# Fitting a nanobody to PqqD from Pseudonocardia

The site on this target, pyrroloquinoline quinone biosynthesis protein PqqD from Pseudonocardia, mixes two kinds of chemistry. Its helices offer aliphatic and aromatic surface interspersed with polar and charged groups, while an adjoining loop is rich in carboxylates. A binder has to cover the nonpolar parts without stranding the polar ones away from water or a partner. The structures and outcomes described here are all computed, and none rests on a binding measurement.

Target sequence: MPAPRRGERAARAATVTGGSRPRLGRHVRMRPDRPTDGWVLLGPETVVVLNRTGHAVLRLCDGERTVDDIVAALVADFDEADELVVGEQVRDYLARLVDRNLVALG

Starting nanobody (VHH): AVQLQASGGGFVQPGGSLRLSCAASGFTFSRYAMGWFRQAPGKEREFVSAISRNGRRTYYADSVKGRFTISRDNSKNTVYLQMNSLRAEDTATYYCAAGFLIGGGYEGGFGYWGQGTQVTVSS

The two are predicted to dock like this:
């Protein structure tokens, strides 16, 4: 997941909740990046390189799963993960992507 | 407010040692995995090391394995990085971060970050 600057959080409405159903934004696609054996998120004028955590979150953003469903799936895959910490970090991550129009809720 | 205050950086000759500390507040420290990352000017931030929330598992980038040791003290809300056999390429700002670890790997979701401490290794 991309890191914010030191201690900074964008001022933002609390629109991502456990019941939100995130999906990739309009004209946004996730693609393998063969040179790096990783993944990228392709928007209209943006390329975002994903780490494994970002890919793991976004591959589950299908507009059908709630954020709570995504967190539960990720906790099953994470070593010693705390569900509350994962939930907090996932919601914060998705909120930043919503602000960039890379993820839509709905 | 969440704070991660890194300290212990400085100037050191190649082959020398430094011990970084990161004091945490504003969250329940023992629930979080901790990590160290670094960034040299003009370069992307890179992973250095991570430790699980109870300290039982540790992870290291290949470039630091065998030279750096991560540890934590949950009673003091502090994570440490002992850096031995320092090299010029270790010169960077070092950041501590808090979050969670993906199973089987060092990558995770680190959403809380400190301002960092400078390490300069110069011959």
């Amino acid at each position: 997941m991309p890191a914010p600057r030191r201690g900074e959080r964008a001022a933002r409405a609390a629109t991502v909740t456990g019941g939100s159903r995130p999906r990739l934004g309009r004209h946004v696609r996730m693609r393998p990046d063969r040179p790096t054996d990783g993944w990228v998120l392709l928007g209209p004028e943006t390329v975002v390189v994903l780490n494994r955590t970002g890919h793991a979150v976004l591959r589950l953003c299908d507009g059908e799963r709630t954020v709570d469903d995504i967190v539960a799936a990720l906790v099953a895959d994470f070593d010693e993960a705390d569900e509350l910490v994962v939930g907090e970090q996932v919601r914060d991550y998705l909120a930043r992507l919503v602000d960039r129009n890379l993820v839509a809720l709905g | 407010a969440v704070q991660l205050q890194a300290s212990g950086g400085g100037f050191v000759q190649p082959g020398g040692s430094l011990r970084l500390s990161c004091a945490a507040s504003g969250f329940t420290f023992s629930r979080y995995a901790m990590g160290w990352f670094r960034q040299a000017p003009g370069k992307e931030r890179e992973f250095v090391s991570a430790i699980s929330r109870n300290g039982r598992r540790t992870y290291y980038a290949d470039s630091v394995k065998g030279r750096f040791t991560i540890s934590r003290d949950n009673s003091k809300n502090t994570v440490y990085l002992q850096m031995n056999s320092l090299r010029a390429e270790d010169t960077a700002t070092y950041y501590c971060a808090a979050g969670f670890l993906i199973g089987g790997g060092y990558e995770g979701g680190f959403g809380y970050w400190g301002q960092g401490t400078q390490v300069t290794v110069s011959s």

Numbering is sequential along each chain and follows no antibody scheme. In the starting model, binder Arg31 in CDR1 and Ser52, Arg53, Asn54 and Arg57 in CDR2 meet the target's acidic loop at Asp79, Glu80 and Asp82. Binder Tyr32 and Tyr112 hydrogen-bond to target Glu88. CDR3 lies against the helices, with its Phe100 touching target Thr53, Phe78, Val86 and Gln89. Each mutant is made from, and compared with, the baseline, meaning the best design so far.

## G109I

G109I in CDR3 gives a large predicted gain in binding. The glycine only grazes target Met1, Thr53 and Gln89, whereas isoleucine rests against Thr53, Gln89 and Tyr93. Binder Phe100 also picks up target Val90, and the backbone of binder Gly108 gains a hydrogen bond to target Asn51. The branched hydrocarbon probably fills space that glycine leaves empty. This mutant becomes the baseline.

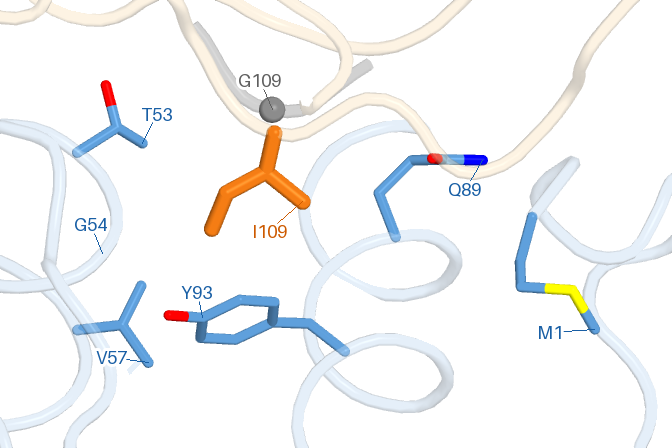
G109I beside target Thr53, Gln89 and Tyr93, with the old side chain in gray, the new one in orange and target residues in blue. Here and below, any dashes link polar atoms that lie close in one sampled model; the text goes by what most predictions agree on, which may be fewer bonds.

## R53W

R53W in CDR2 is predicted to weaken binding. Both residues touch target Glu80 and hydrogen-bond to its backbone, but tryptophan loses arginine's contact with target Asp82. A flexible, positively charged side chain likely suits this acidic loop better than a neutral ring does. The binder keeps Arg53.

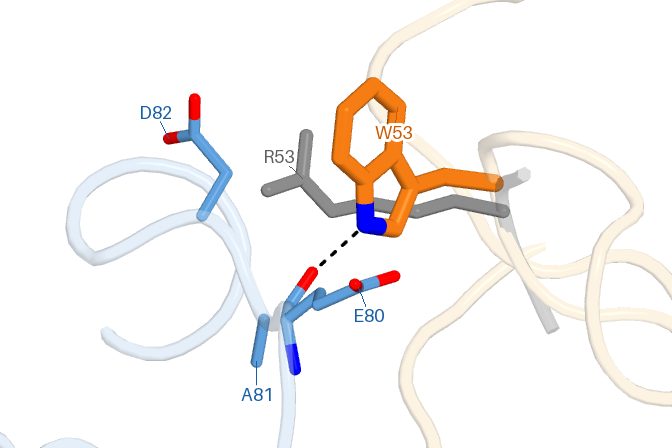
R53W with target Glu80, Ala81 and Asp82.

## E107D

E107D in CDR3 leaves computed binding about the same. Aspartate retains glutamate's contact with target Asn51 and adds a hydrogen bond to it, plus a backbone hydrogen bond to target Thr53. Binder Trp113, in the framework, also meets target Met1. The shorter acid appears to be an adequate substitute, but the extra contacts bring no clear benefit, and Glu107 stays.

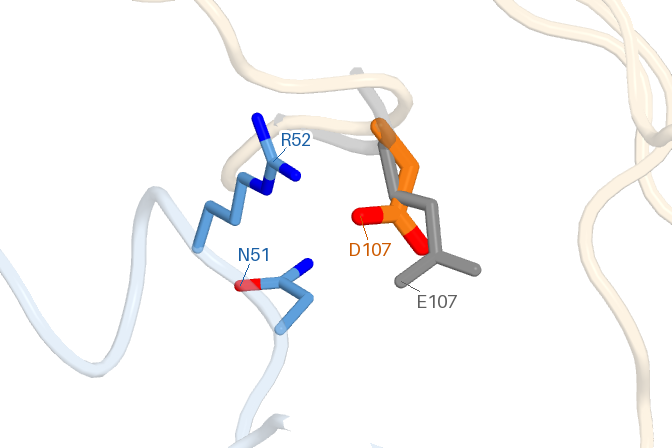
E107D next to target Asn51 and Arg52.

## F100W

With F100W in CDR3, computed binding goes down. Tryptophan keeps phenylalanine's contacts with target Thr53, Val86, Gln89 and Val90 and reaches Leu74 too. Binder Ile102 gains contact with target Arg52 and a backbone hydrogen bond to Thr53, and binder Ile109 meets target Val90. These additions do not explain the loss, though the larger ring may fit awkwardly between the helices. Phe100 is retained.

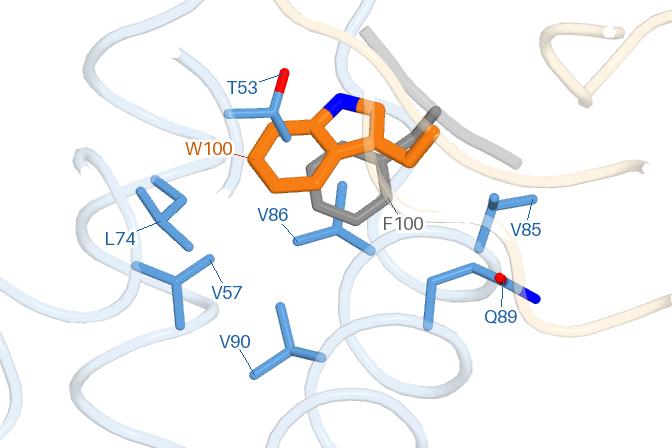
F100W among target Thr53, Leu74, Val86, Gln89 and Val90.

## I109Q

The CDR3 change I109Q brings a predicted loss. Glutamine still lies against target Thr53 and Tyr93 but gives up isoleucine's contact with Gln89. Its amide is costlier to remove from water, which suggests that the position rewards nonpolar character as well as filled space. Ile109 remains in the baseline.

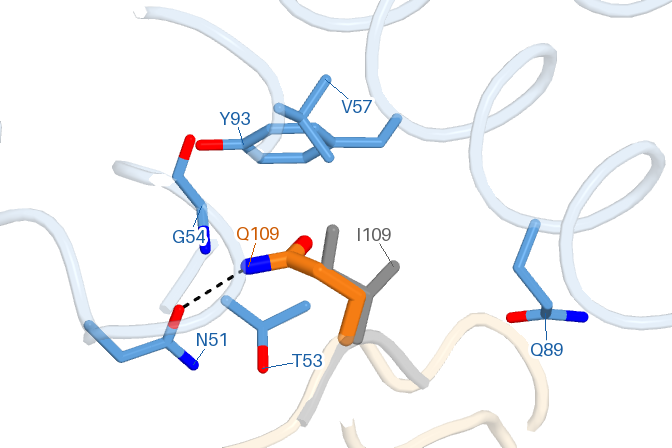
I109Q with target Thr53, Gln89 and Tyr93.

## G108E

G108E in CDR3 is predicted to weaken binding greatly. The backbone hydrogen bond to target Asn51 survives and another forms to target Thr53, so the contacts do not account for the drop. Glycine may allow a loop shape or a close approach that a side chain hinders. The change is discarded.

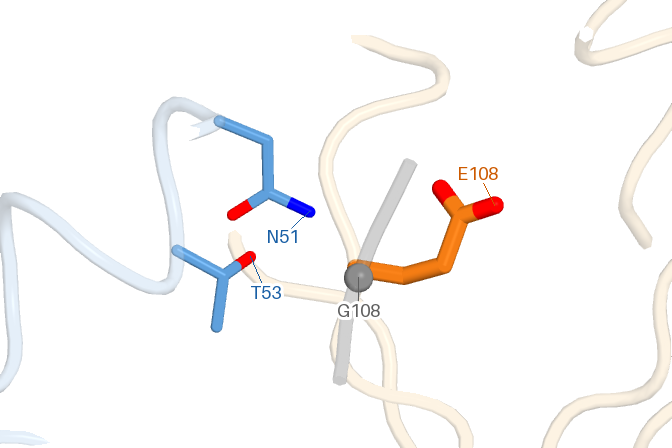
G108E beside target Asn51 and Thr53.

## Y106H

Y106H in CDR3 makes little difference to predicted binding. Tyrosine has no consistent contact with the target, and histidine only brushes target Arg52. Neither ring seems to contribute much to the interface, and the baseline keeps Tyr106.

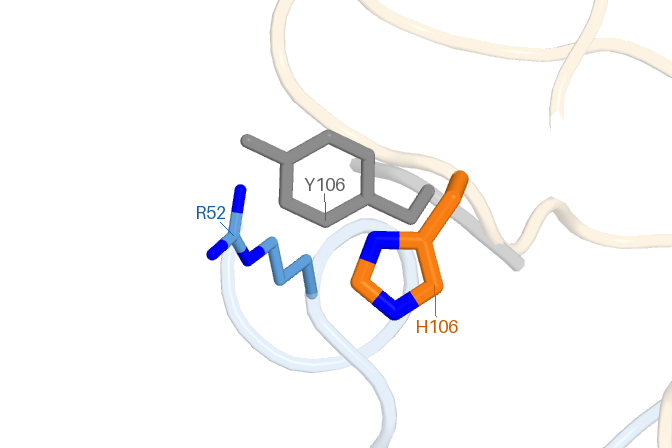
Y106H near target Arg52.

## G104E

With G104E in CDR3, computed binding goes up. Glycine makes a backbone hydrogen bond to target Arg52, and glutamate replaces it with a salt bridge to the same residue. Although much of the site is acidic, this spot carries a positive charge, and pairing it with a carboxylate plausibly explains the gain. The baseline now carries both G109I and G104E.

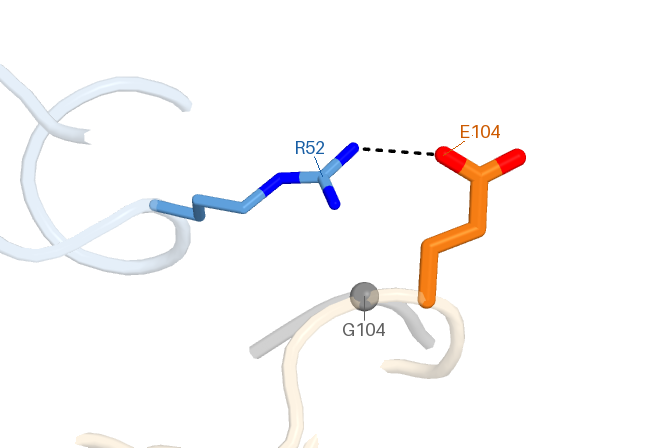
G104E near target Arg52.

## E107L

E107L in CDR3 produces a predicted loss. Leucine touches target Asn51 as glutamate does and adds a backbone hydrogen bond to target Thr53, while binder Arg57 gains a salt bridge with target Glu80. Nothing in those contacts points to a loss. Since aspartate is tolerated here, the missing charge or polarity may be the cause. Glu107 is kept.

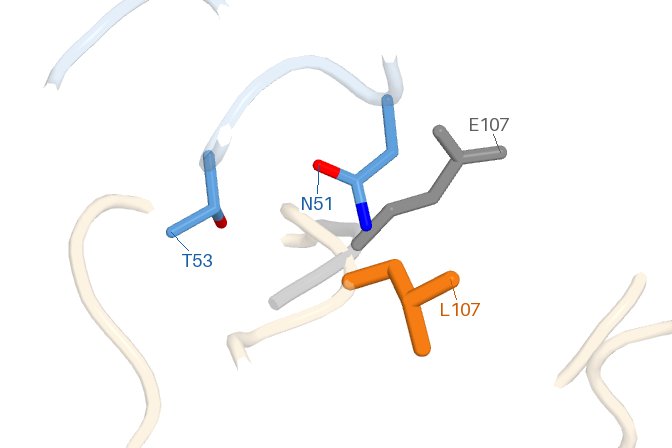
E107L with target Asn51 and Thr53.

## I102F

I102F in CDR3 is predicted to weaken binding. Isoleucine touches only target Thr53, whereas phenylalanine extends to Ala56 and Leu74 as well. Elsewhere, binder Arg57 pairs with target Glu80, and binder Ile109 regains target Gln89. The wider contact leaves the result unexplained, though accommodating this ring may cost more than its packing returns. Ile102 stays.

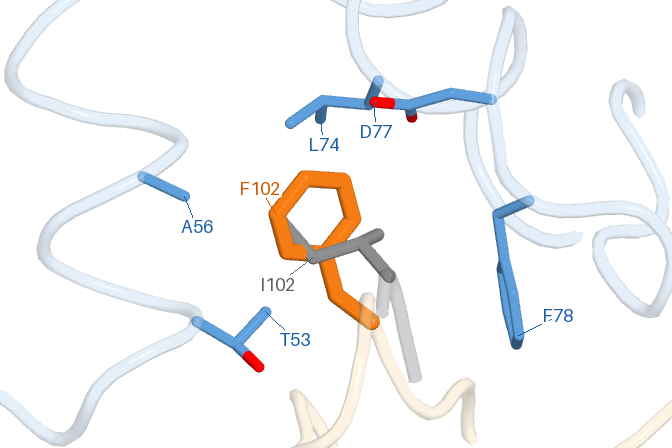
I102F alongside target Thr53, Ala56 and Leu74.

## G108Y

Computed binding goes down sharply with G108Y in CDR3. The baseline glycine hydrogen-bonds through its backbone to target Asn51, but the mutant cannot be placed reliably on the target, so its contacts are unknown. Together with G108E, this suggests that the difficulty lies in replacing glycine and is not specific to a negative charge. The baseline is unchanged.

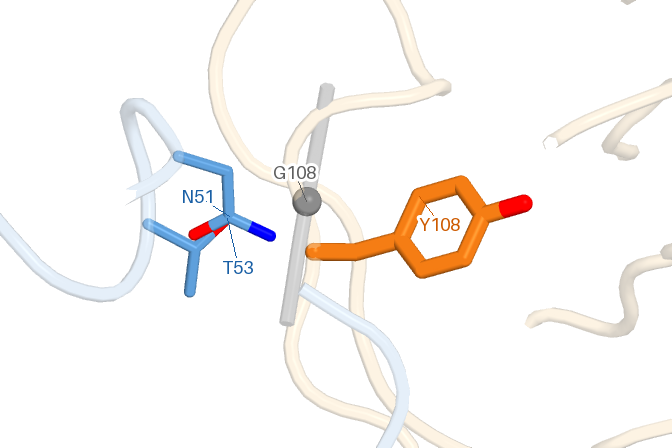
G108Y with target Asn51 and Thr53.

## S52T

S52T in CDR2 is predicted to be roughly neutral. Serine hydrogen-bonds to target Glu80, while threonine makes only glancing contact with it. That hydrogen bond may be worth little, as is common where water can take a partner's place. The binder keeps Ser52.

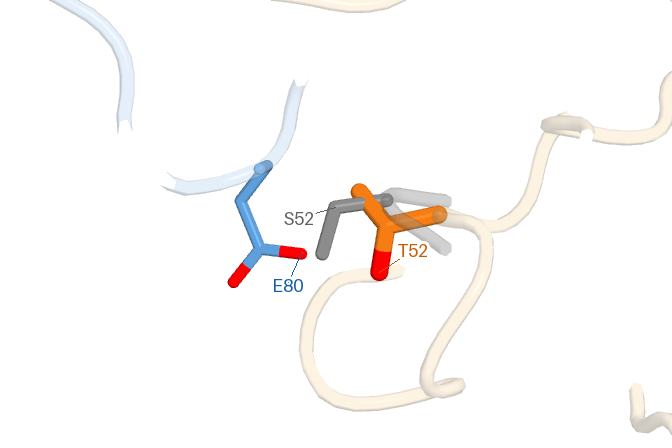
S52T beside target Glu80.

## G111Q

For G111Q in CDR3, the result is a predicted loss. Glutamine preserves glycine's backbone hydrogen bond to target Gln89 and adds packing against Gln89, Asp92 and Tyr93. Binder Trp113 also touches target Pro4. The contacts offer no clear cause, although partly burying an amide or restricting the backbone could outweigh them. Gly111 is retained.

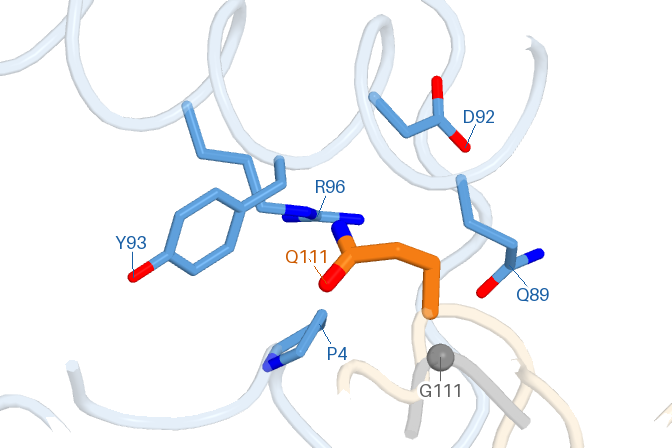
G111Q among target Pro4, Gln89, Asp92 and Tyr93.

## G108Q

G108Q in CDR3 gives a large predicted loss. Glycine's backbone bonds to target Asn51, whereas the mutant has no dependable bound arrangement to inspect. Acidic, aromatic and neutral polar side chains all fare badly here, which points to a need for glycine's small size or backbone freedom. Gly108 stays.

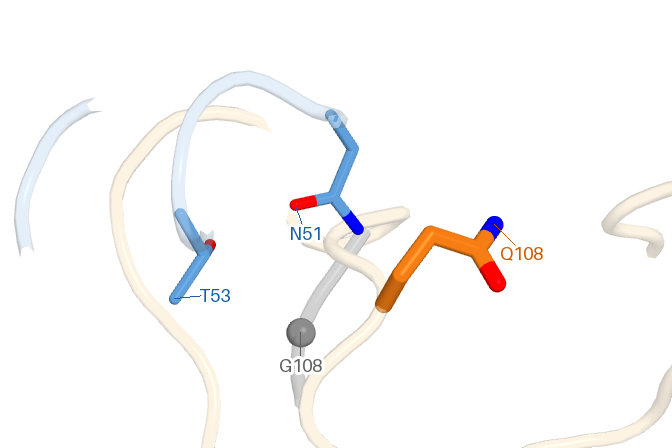
G108Q laid onto the baseline's pose, with target Asn51 and Thr53.

## I102W

With I102W in CDR3, computed binding holds about level. Tryptophan keeps isoleucine's contact with target Thr53, spreads over Ala56, Leu74, Asp77 and Phe78, and hydrogen-bonds to the Leu74 backbone. Size alone therefore cannot explain the loss with phenylalanine. The indole's hydrogen bond and broader packing may offset the cost of fitting a ring here. The change is not carried forward.

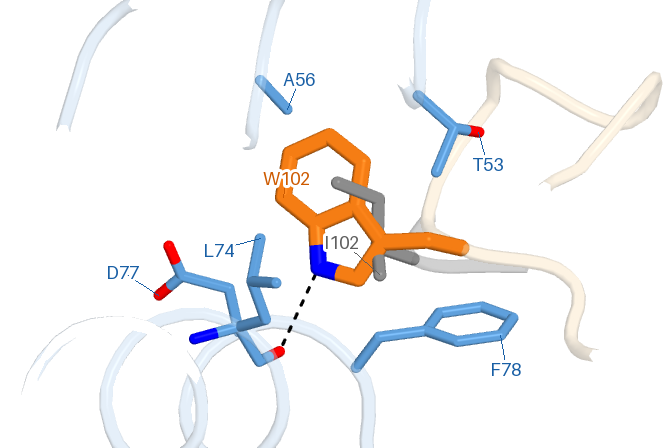
I102W with target Thr53, Ala56, Leu74, Asp77 and Phe78.

## E107V

The CDR3 change E107V is predicted to weaken binding. Valine and glutamate both lie against target Asn51, so no lost contact explains the result. With leucine also unfavorable and aspartate neutral, the position seems to prefer an acid to a hydrocarbon, perhaps because of its polar surroundings and the nearby target Arg52. Glu107 remains.

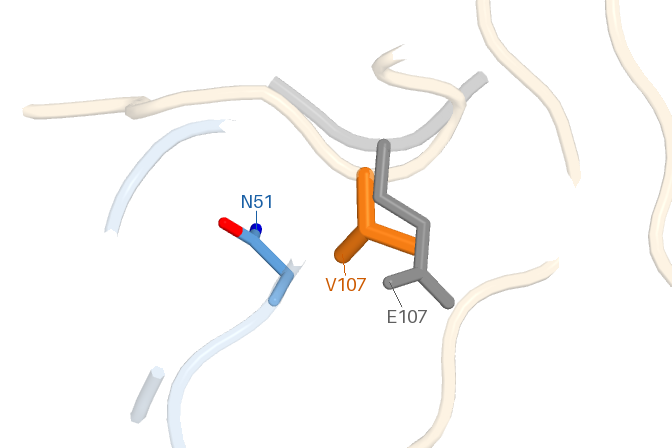
E107V next to target Asn51.

## G104E with G109I

The best design overall carries G104E and G109I. It shows a large predicted gain over the starting nanobody, and its interface is modelled with moderate confidence.

Final sequence: AVQLQASGGGFVQPGGSLRLSCAASGFTFSRYAMGWFRQAPGKEREFVSAISRNGRRTYYADSVKGRFTISRDNSKNTVYLQMNSLRAEDTATYYCAAGFLIGEGYEGIFGYWGQGTQVTVSS

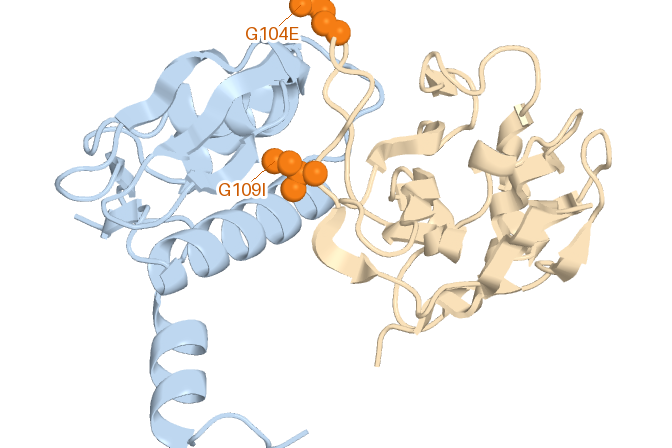
The whole final complex, with the target in pale blue, the binder in pale orange and the changed side chains, Glu104 and Ile109, as orange spheres.

## What this target wants from a binder

The predictions favor a CDR3 that lays well-fitting nonpolar side chains on the target's helices. Binder Phe100 covers target Thr53, Val86, Gln89 and Val90, and binder Ile109 covers target Thr53 and Tyr93. At binder position 102, isoleucine and tryptophan serve about equally.

Around this core, the models favor charges matched to their local surroundings. Binder Glu104 pairs with target Arg52, and either acid suits binder position 107 beside target Asn51. Binder Arg31 and Arg53 face the acidic loop, while binder Tyr32 and Tyr112 hydrogen-bond to target Glu88, although of these four only Arg53 is tested by a change. Binder positions 52 and 106 tolerate the conservative replacements tried.

Above all, the predictions favor keeping binder Gly108, whose backbone bonds to target Asn51. They also argue against tryptophan at binder positions 53 and 100, phenylalanine at 102, aliphatic side chains at 107, and glutamine at 109 or 111. Several of those changes add contacts while computed binding goes down, so touching more of this target is not in itself a reason to choose a side chain.